# Recognizing a helix and a strand edge on an Lrp/AsnC regulator

A surface that mixes hydrophobic side chains, charges and exposed backbone poses a chemical problem: a partner must cover the first without stranding the polar groups beside them. Here a nanobody faced such a site, spanning a helix, a loop and a strand, on an Lrp/AsnC family transcriptional regulator from the TACK group. All structures and binding effects were computed and, however plausible, remain unmeasured predictions.

Target: MYALTVKAYVLIQVTPGKTDEILEQLVKIQGVKQASPVTGRYDIIAYVEAESIADLGRIVTRSIRAISGVLSTETAVVISS

Starting nanobody: QVQLVESGGGLVQAGGSLRLSCGASGTISSIYFWGWYRQASGKQRELVASIFSYGKTDYADSVKGRFTISRDNAKNTVYLQMNSLKPEDTAVYYCKAVLDDRGIYNHYWGQGTQVTVSS

Predicted complex (target, then binder):
Amino acid sequence: MYALTVKAYVLIQVTPGKTDEILEQLVKIQGVKQASPVTGRYDIIAYVEAESIADLGRIVTRSIRAISGVLSTETAVVISS
Amino acid sequence: QVQLVESGGGLVQAGGSLRLSCGASGTISSIYFWGWYRQASGKQRELVASIFSYGKTDYADSVKGRFTISRDNAKNTVYLQMNSLKPEDTAVYYCKAVLDDRGIYNHYWGQGTQVTVSS
């Protein structure tokens, strides 16, 4: 499989009442292609594309998790045929 | 699909001004966010100016007081007025739009326009 892009959903829990503020920061992140506030266990689901698994890790840890009010993230790498 | 096209780049002497434009075309839902980013050779792409649908603007410290972001909602267009340009402003400038399609925020990028500031 070629490593030109790695695709993942990042499932984000946020401090109550901070969803809009965190969405504002998420839209600034280069690798985030889509983000949606959602109901349920998570508060935001972001779709991320990265050049490699290492780049995906940097986006999650250095960009997404660095946003004040992000409590946790779970990353689900897309399995495509 | 949405396409973003930047224009207005070029060569300018230090101290000069340029105005960049970026127009969105295609199926345009509600535009939530416009951003101007730049990438100098050998560096990572950085956000220089942004404007949200509700009017909030943000600027990188390196451009505050010199650059101004504005928009024309009727034309689905964003602008970057760049004054007092410095050689360190030399970069490819990229436009980004985030569209709110009924709660799904889709991100789109332009292809970039070169800005070169000579000393």
């Amino acid at each position: 499989m070629y490593a030109l892009t790695v695709k993942a959903y990042v499932l984000i829990q946020v401090t109550p009442g901070k969803t809009d503020e965190i969405l504002e920061q998420l839209v600034k992140i280069q690798g985030v292609k889509q983000a949606s506030p959602v109901t349920g266990r998570y508060d935001i689901i972001a779709y991320v594309e990265a050049e490699s698994i290492a780049d995906l890790g940097r986006i999650v840890t250095r960009s997404i998790r660095a946003i004040s009010g992000v409590l946790s993230t779970e990353t689900a790498v897309v399995i495509s045929s | 699909q949405v396409q973003l096209v930047e224009s207005g780049g070029g060569l300018v002497q230090a101290g000069g001004s340029l105005r960049l434009s970026c127009g969105a075309s295609g199926t345009i839902s509600s535009i939530y966010f416009w951003g101007w980013y730049r990438q100098a050779s050998g560096k990572q792409r950085e956000l220089v100016a942004s404007i949200f649908s509700y009017g909030k603007t943000d600027y990188a410290d390196s451009v505050k007081g010199r650059f101004t972001i504005s928009r024309d909602n009727a034309k689905n267009t964003v602008y970057l007025q760049m004054n007092s340009l410095k050689p360190e402003d030399t970069a490819v400038y990229y436009c980004k739009a985030v569209l709110d399609d009924r709660g799904i925020y889709n991100h789109y990028w332009g292809q970039g326009t070169q800005v070169t500031v000579s000393s």

Numbering ran sequentially along each chain, without an antibody scheme. The binder's CDR1 and CDR2 met the target helix around Glu24, Val27 and Lys28, while CDR3 lay along the strand from Lys33 to Pro37. Each mutant was made from, and compared with, the best design so far, called the incumbent.

## 1. Asp58→Glu

Carrying Asp58→Glu, the binder was predicted to bind far better than the starting design, and it became the incumbent. Both acids formed a salt bridge from CDR2 to target Lys28, and binder Lys56 lost its bridge to target Glu24. Glutamate's longer reach may have eased the pairing, but the contacts did not explain so large a gain.

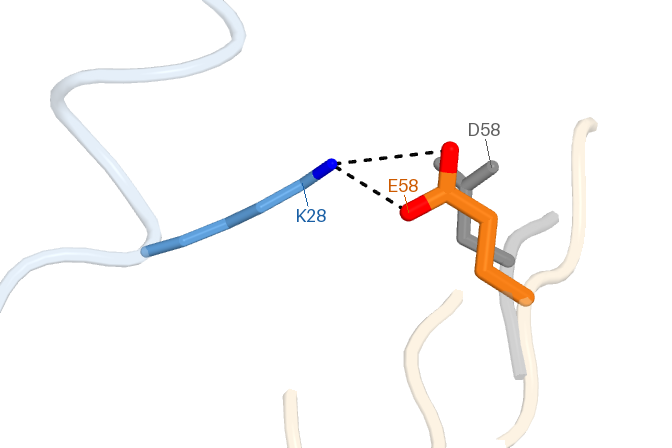
Asp58→Glu beside target Lys28, with the old side chain gray, the new one orange and target residues blue. In every panel, a dashed line is a polar contact in that particular model; the description keeps to bonds found in a majority of the models.

## 2. His107→Tyr

The His107→Tyr mutant's computed affinity was higher, and the replacement was carried forward. In CDR3, histidine had hydrogen-bonded to the backbone of target Val32. Tyrosine bonded instead to the backbone of target Leu26 and Val27 and extended its packing to Leu26 and Gln34. That broader coverage perhaps outweighed the loss of binder Tyr37's hydrogen bond to the target Lys28 backbone.

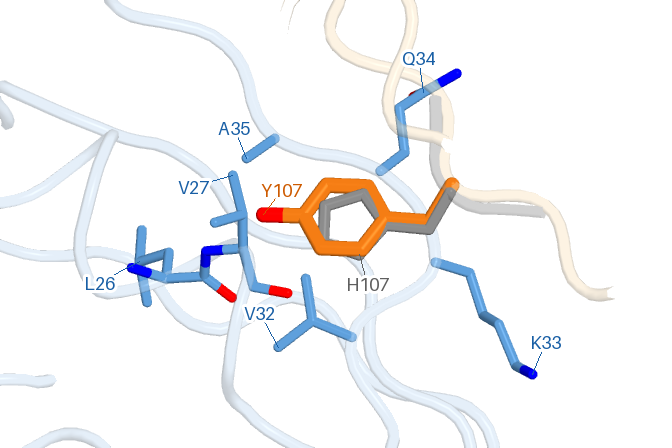
His107→Tyr with target Leu26, Val27 and Val32 through Ala35.

## 3. Tyr54→Phe + Tyr107→Ser

Tyr54→Phe + Tyr107→Ser was probably tighter still in the model, and became the incumbent. In CDR2, Phe54 kept packing against target Glu24 but gave up the hydrogen bond. Ser107 shed most of the ring's packing, restored the bond to the target Val32 backbone and retained main-chain pairing with Lys33. Binder Tyr37 and Lys96 regained backbone bonds to target Lys28 and Ile29, respectively. Neither replacement could be credited alone.

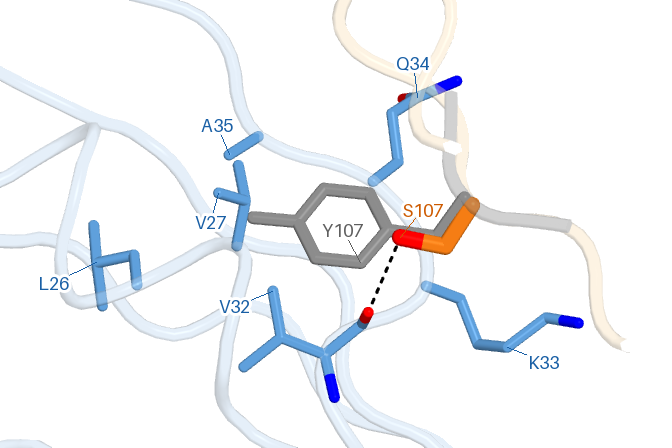
Tyr107→Ser with target Leu26, Val27 and Val32 through Ala35.

## 4. Tyr32→His + Phe33→Asp

With Tyr32→His + Phe33→Asp, the binder was predicted to bind far worse, and the incumbent stayed. The original CDR1 rings had together covered target Leu23, Val27 and Lys28. Polar substitutes presumably suited that largely hydrophobic surface poorly, but the mutant could not be placed reliably, leaving its contacts unknown.

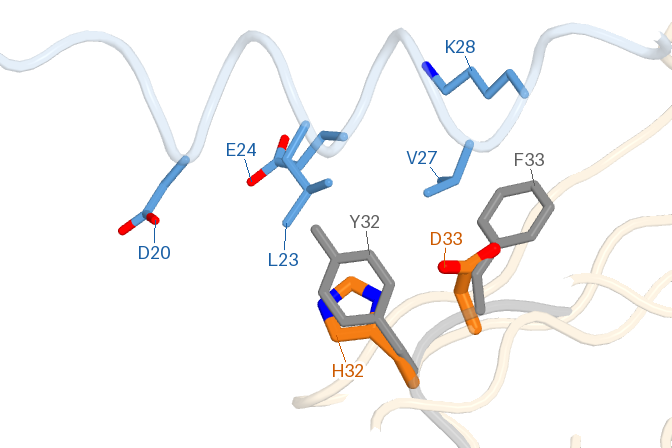
Tyr32→His + Phe33→Asp laid onto the incumbent's pose, near target Leu23, Val27 and Lys28.

## 5. Lys56→Asn + Ser107→Glu

Modelled affinity was lower for Lys56→Asn + Ser107→Glu, which was set aside. Asn56 in CDR2 made no lasting contact, whereas lysine, re-engaged in the incumbent, had bridged to target Glu24. Glu107 gained a salt bridge to target Lys33 but lost the Val32 backbone bond, and binder Lys96 released target Ile29. The new ion pair apparently could not offset the combined losses.

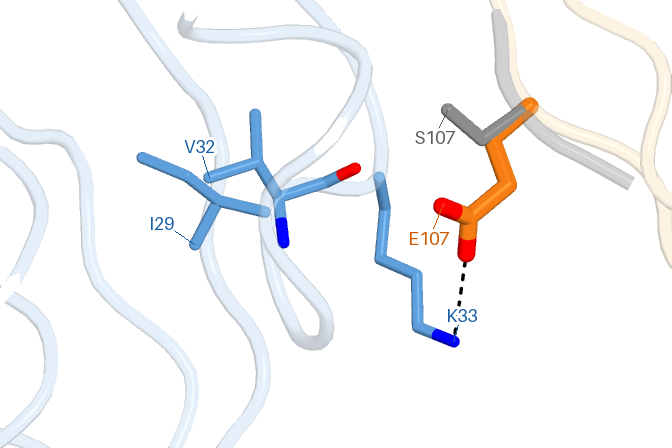
Ser107→Glu with target Ile29, Val32 and Lys33.

## 6. Tyr105→Met

Tyr105→Met was predicted to be looser and was not kept. The CDR3 tyrosine had packed against target Leu23, Ala35 and Pro37. Methionine preserved main-chain pairing with Ala35 but exchanged Pro37 for Val27, suggesting that a flexible chain was a poor substitute for a flat ring against proline.

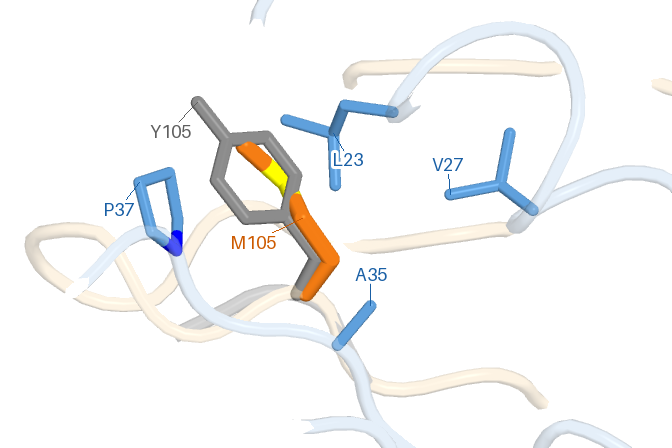
Tyr105→Met with target Leu23, Val27, Ala35 and Pro37.

## 7. Tyr105→Trp

Bearing Tyr105→Trp, the binder was expected to bind far worse, so tyrosine remained. The indole touched target Leu23 and Val27 and lost the packing against Ala35 and Pro37, although the main-chain bond survived. Aromaticity alone seemed insufficient, the larger ring probably fitting badly beside the strand.

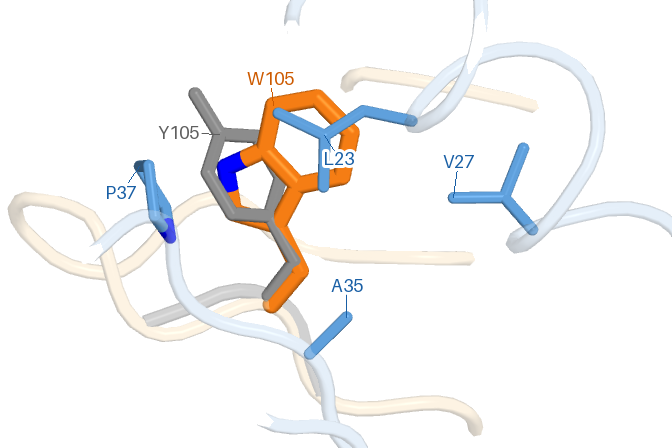
Tyr105→Trp with target Leu23, Val27, Ala35 and Pro37.

## 8. Tyr32→Lys

The Tyr32→Lys mutant's predicted affinity was much lower, and it was discarded. Tyrosine had covered target Leu23 and Val27, while lysine found no stable contact, and binder Tyr105 slipped off target Pro37. This single replacement implied that hydrophobic cover from position 32 mattered in its own right.

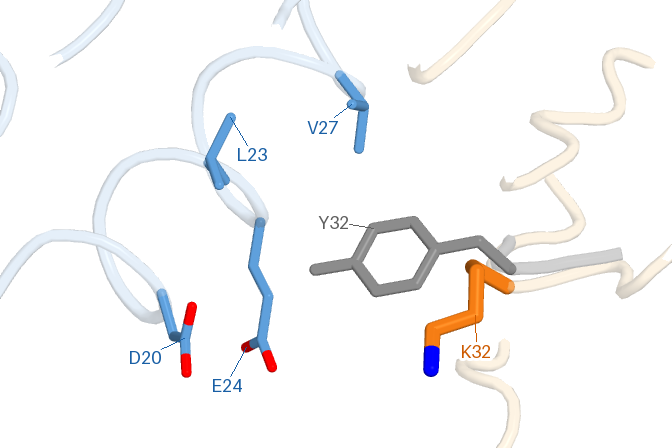
Tyr32→Lys near target Asp20, Leu23, Glu24 and Val27.

## 9. Tyr105→Phe

Tyr105→Phe was probably indistinguishable from the incumbent in the model and did not displace it. Phenylalanine reproduced the packing against target Leu23, Ala35 and Pro37 and the main-chain bond. The six-membered ring therefore appeared to do the work, with the hydroxyl dispensable.

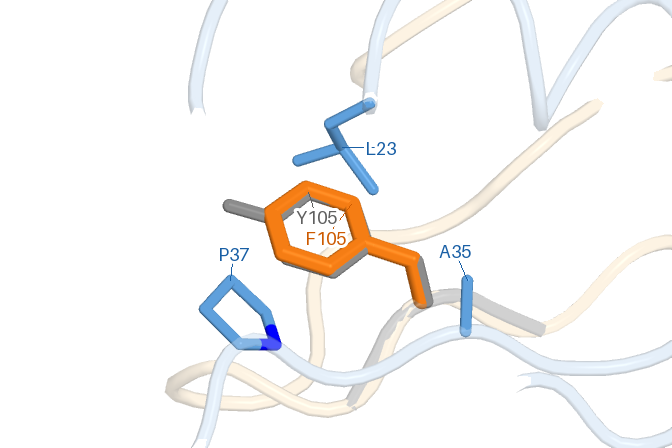
Tyr105→Phe with target Leu23, Ala35 and Pro37.

## 10. Phe54→Tyr + Tyr105→Arg

Carrying Phe54→Tyr + Tyr105→Arg, the binder was predicted to bind worse, and neither replacement was retained. Tyr54 recovered its hydrogen bond to target Glu24. Arg105 kept the main-chain bond but packed only against target Val27, abandoning Leu23, Ala35 and Pro37. That loss echoed the methionine and tryptophan mutants, though the pairing prevented firm attribution.

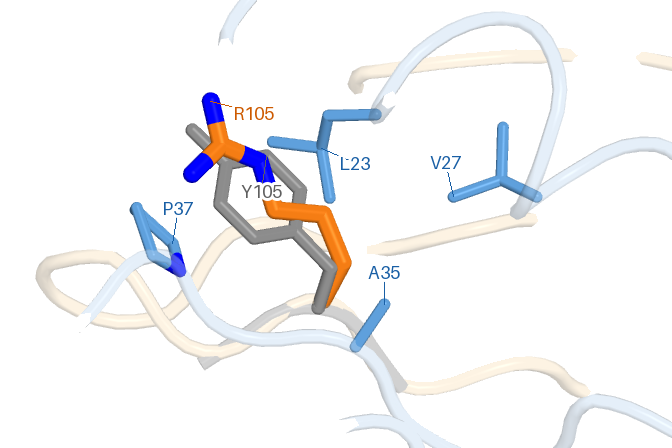
Tyr105→Arg with target Leu23, Val27, Ala35 and Pro37.

## 11. Tyr32→Val + Phe52→Leu

Computed affinity fell steeply with Tyr32→Val + Phe52→Leu, leaving the incumbent in place. Binder Val32 no longer held target Leu23 or Val27. In CDR2, Leu52 only grazed target Glu24, where phenylalanine had packed against both Glu24 and Lys28. Binder Phe54 and Lys56 also lost Glu24. The smaller side chains, though hydrophobic, seemingly lacked the reach to cover the helix.

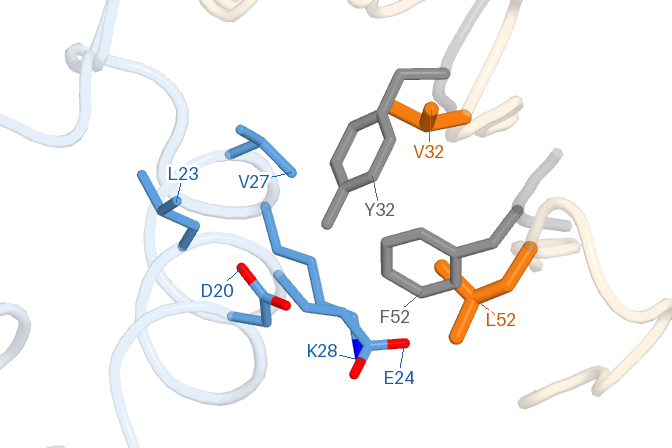
Tyr32→Val + Phe52→Leu near target Leu23, Glu24, Val27 and Lys28.

## 12. Lys56→Ser + Glu58→Asp

Lys56→Ser + Glu58→Asp was predicted to bind about as tightly as the incumbent, which was retained. Ser56 lost the salt bridge to target Glu24, and Asp58 scarcely reached target Lys28. The contacts did not explain this tolerance, particularly after the first mutant's large gain. The value of these ion pairs may have depended on their surroundings.

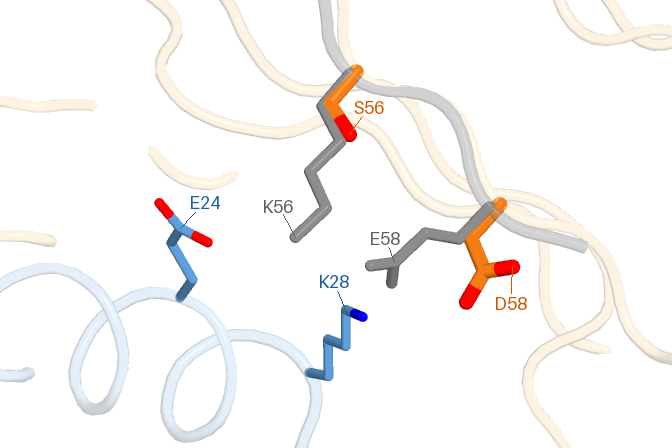
Lys56→Ser + Glu58→Asp with target Glu24 and Lys28.

## 13. Lys96→Phe

With Lys96→Phe, the binder was modelled as binding worse, and lysine stayed. This CDR3 residue had hydrogen-bonded to the backbone of target Val27 and Ile29, where the helix gave way to the loop. Phenylalanine merely brushed Val27, and binder Tyr32, Phe33 and Leu47 each lost some packing. The exposed carbonyls presumably needed a donor, which the ring could not supply.

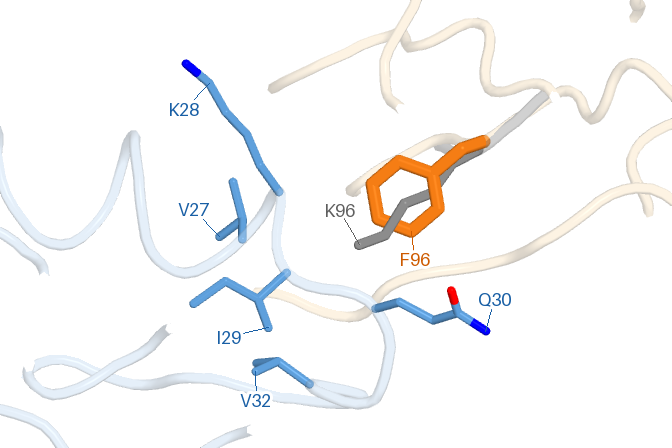
Lys96→Phe with target Val27 through Gln30 and Val32.

## 14. Phe33→Ile

The Phe33→Ile mutant's expected affinity was far lower, and it was dropped. Phenylalanine had rested on target Val27 and Lys28, whereas isoleucine made only glancing contacts. Neighboring packing eroded, and binder Glu58 came near the like-charged target Glu24. The ring probably helped seat the surrounding side chains as well.

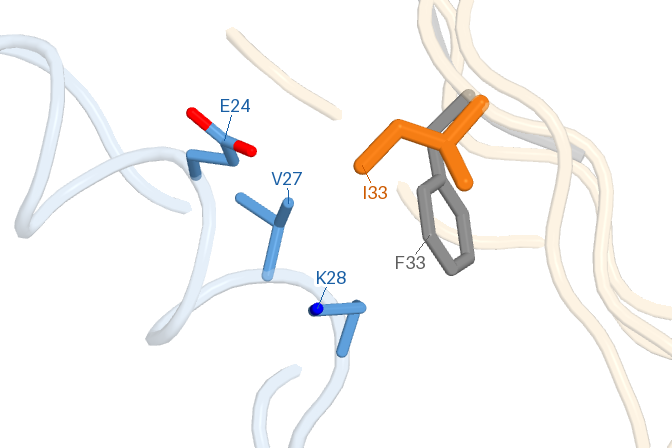
Phe33→Ile with target Glu24, Val27 and Lys28.

## 15. Lys56→Arg

Lys56→Arg was probably equivalent in predicted binding, and the incumbent stood. Arginine maintained the salt bridge to target Glu24, consistent with a position that accepted either long cation.

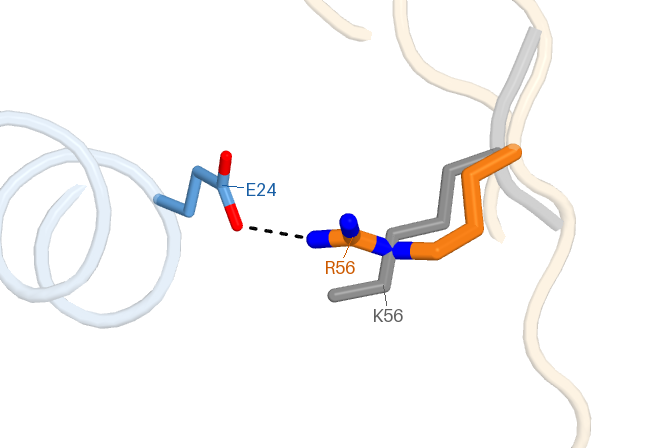
Lys56→Arg beside target Glu24.

## 16. Ser107→Lys

Carrying Ser107→Lys, the binder was predicted to bind far worse and was not adopted. Lysine kept serine's contacts and added bonds to the backbone of target Val27 and Ile29. However, binder Lys96 lost target Ile29, and framework Tyr37 and Arg45 lost target Lys28 and Gln30. The new cation may have competed for carbonyls that Lys96 already served.

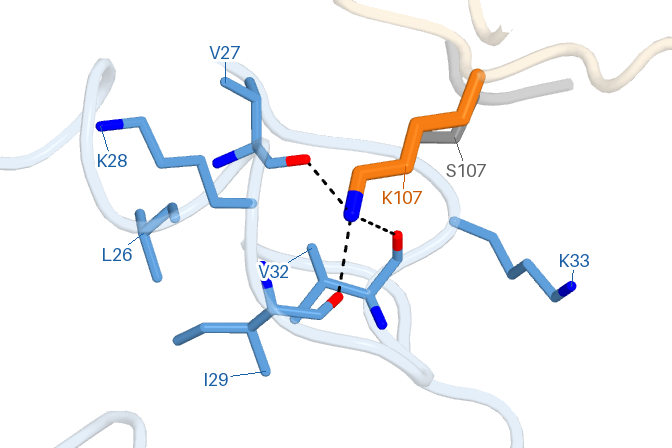
Ser107→Lys with target Leu26 through Ile29, Val32 and Lys33.

## What the target wanted from a binder

The best design was mutant 3, which differed from the start by Tyr54→Phe + Asp58→Glu + His107→Ser. It had a confidently modelled interface and was predicted to bind far better than the starting nanobody.

Final nanobody: QVQLVESGGGLVQAGGSLRLSCGASGTISSIYFWGWYRQASGKQRELVASIFSFGKTEYADSVKGRFTISRDNAKNTVYLQMNSLKPEDTAVYYCKAVLDDRGIYNSYWGQGTQVTVSS

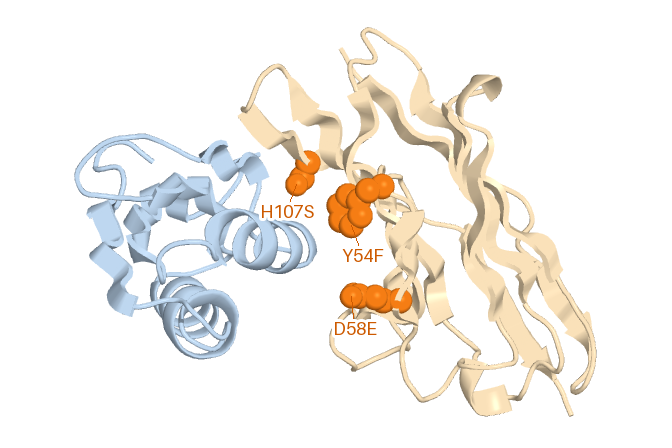
The final complex, with the target pale blue, the binder pale orange and side chains differing from the start as orange spheres.

The predictions favored aromatic cover of the target helix by binder Tyr32 and Phe33, and probably Phe52, which was never changed alone. At binder position 105, they favored tyrosine or phenylalanine spanning target Leu23, Ala35 and Pro37. Main-chain pairing from positions 105 and 107 secured the strand edge, while Lys96 supplied a donor to the backbone at the helix end.

Binder position 107 fared best with neutral, hydroxyl-bearing side chains: tyrosine, or serine in combination with Phe54. Glutamate at 58 was favored opposite target Lys28, although its advantage seemed context-dependent, and position 56 was comparatively permissive. The predictions argued against shrinking or charging the helix-covering rings, placing methionine or tryptophan at 105, removing the donor at 96, or crowding it with another lysine at 107.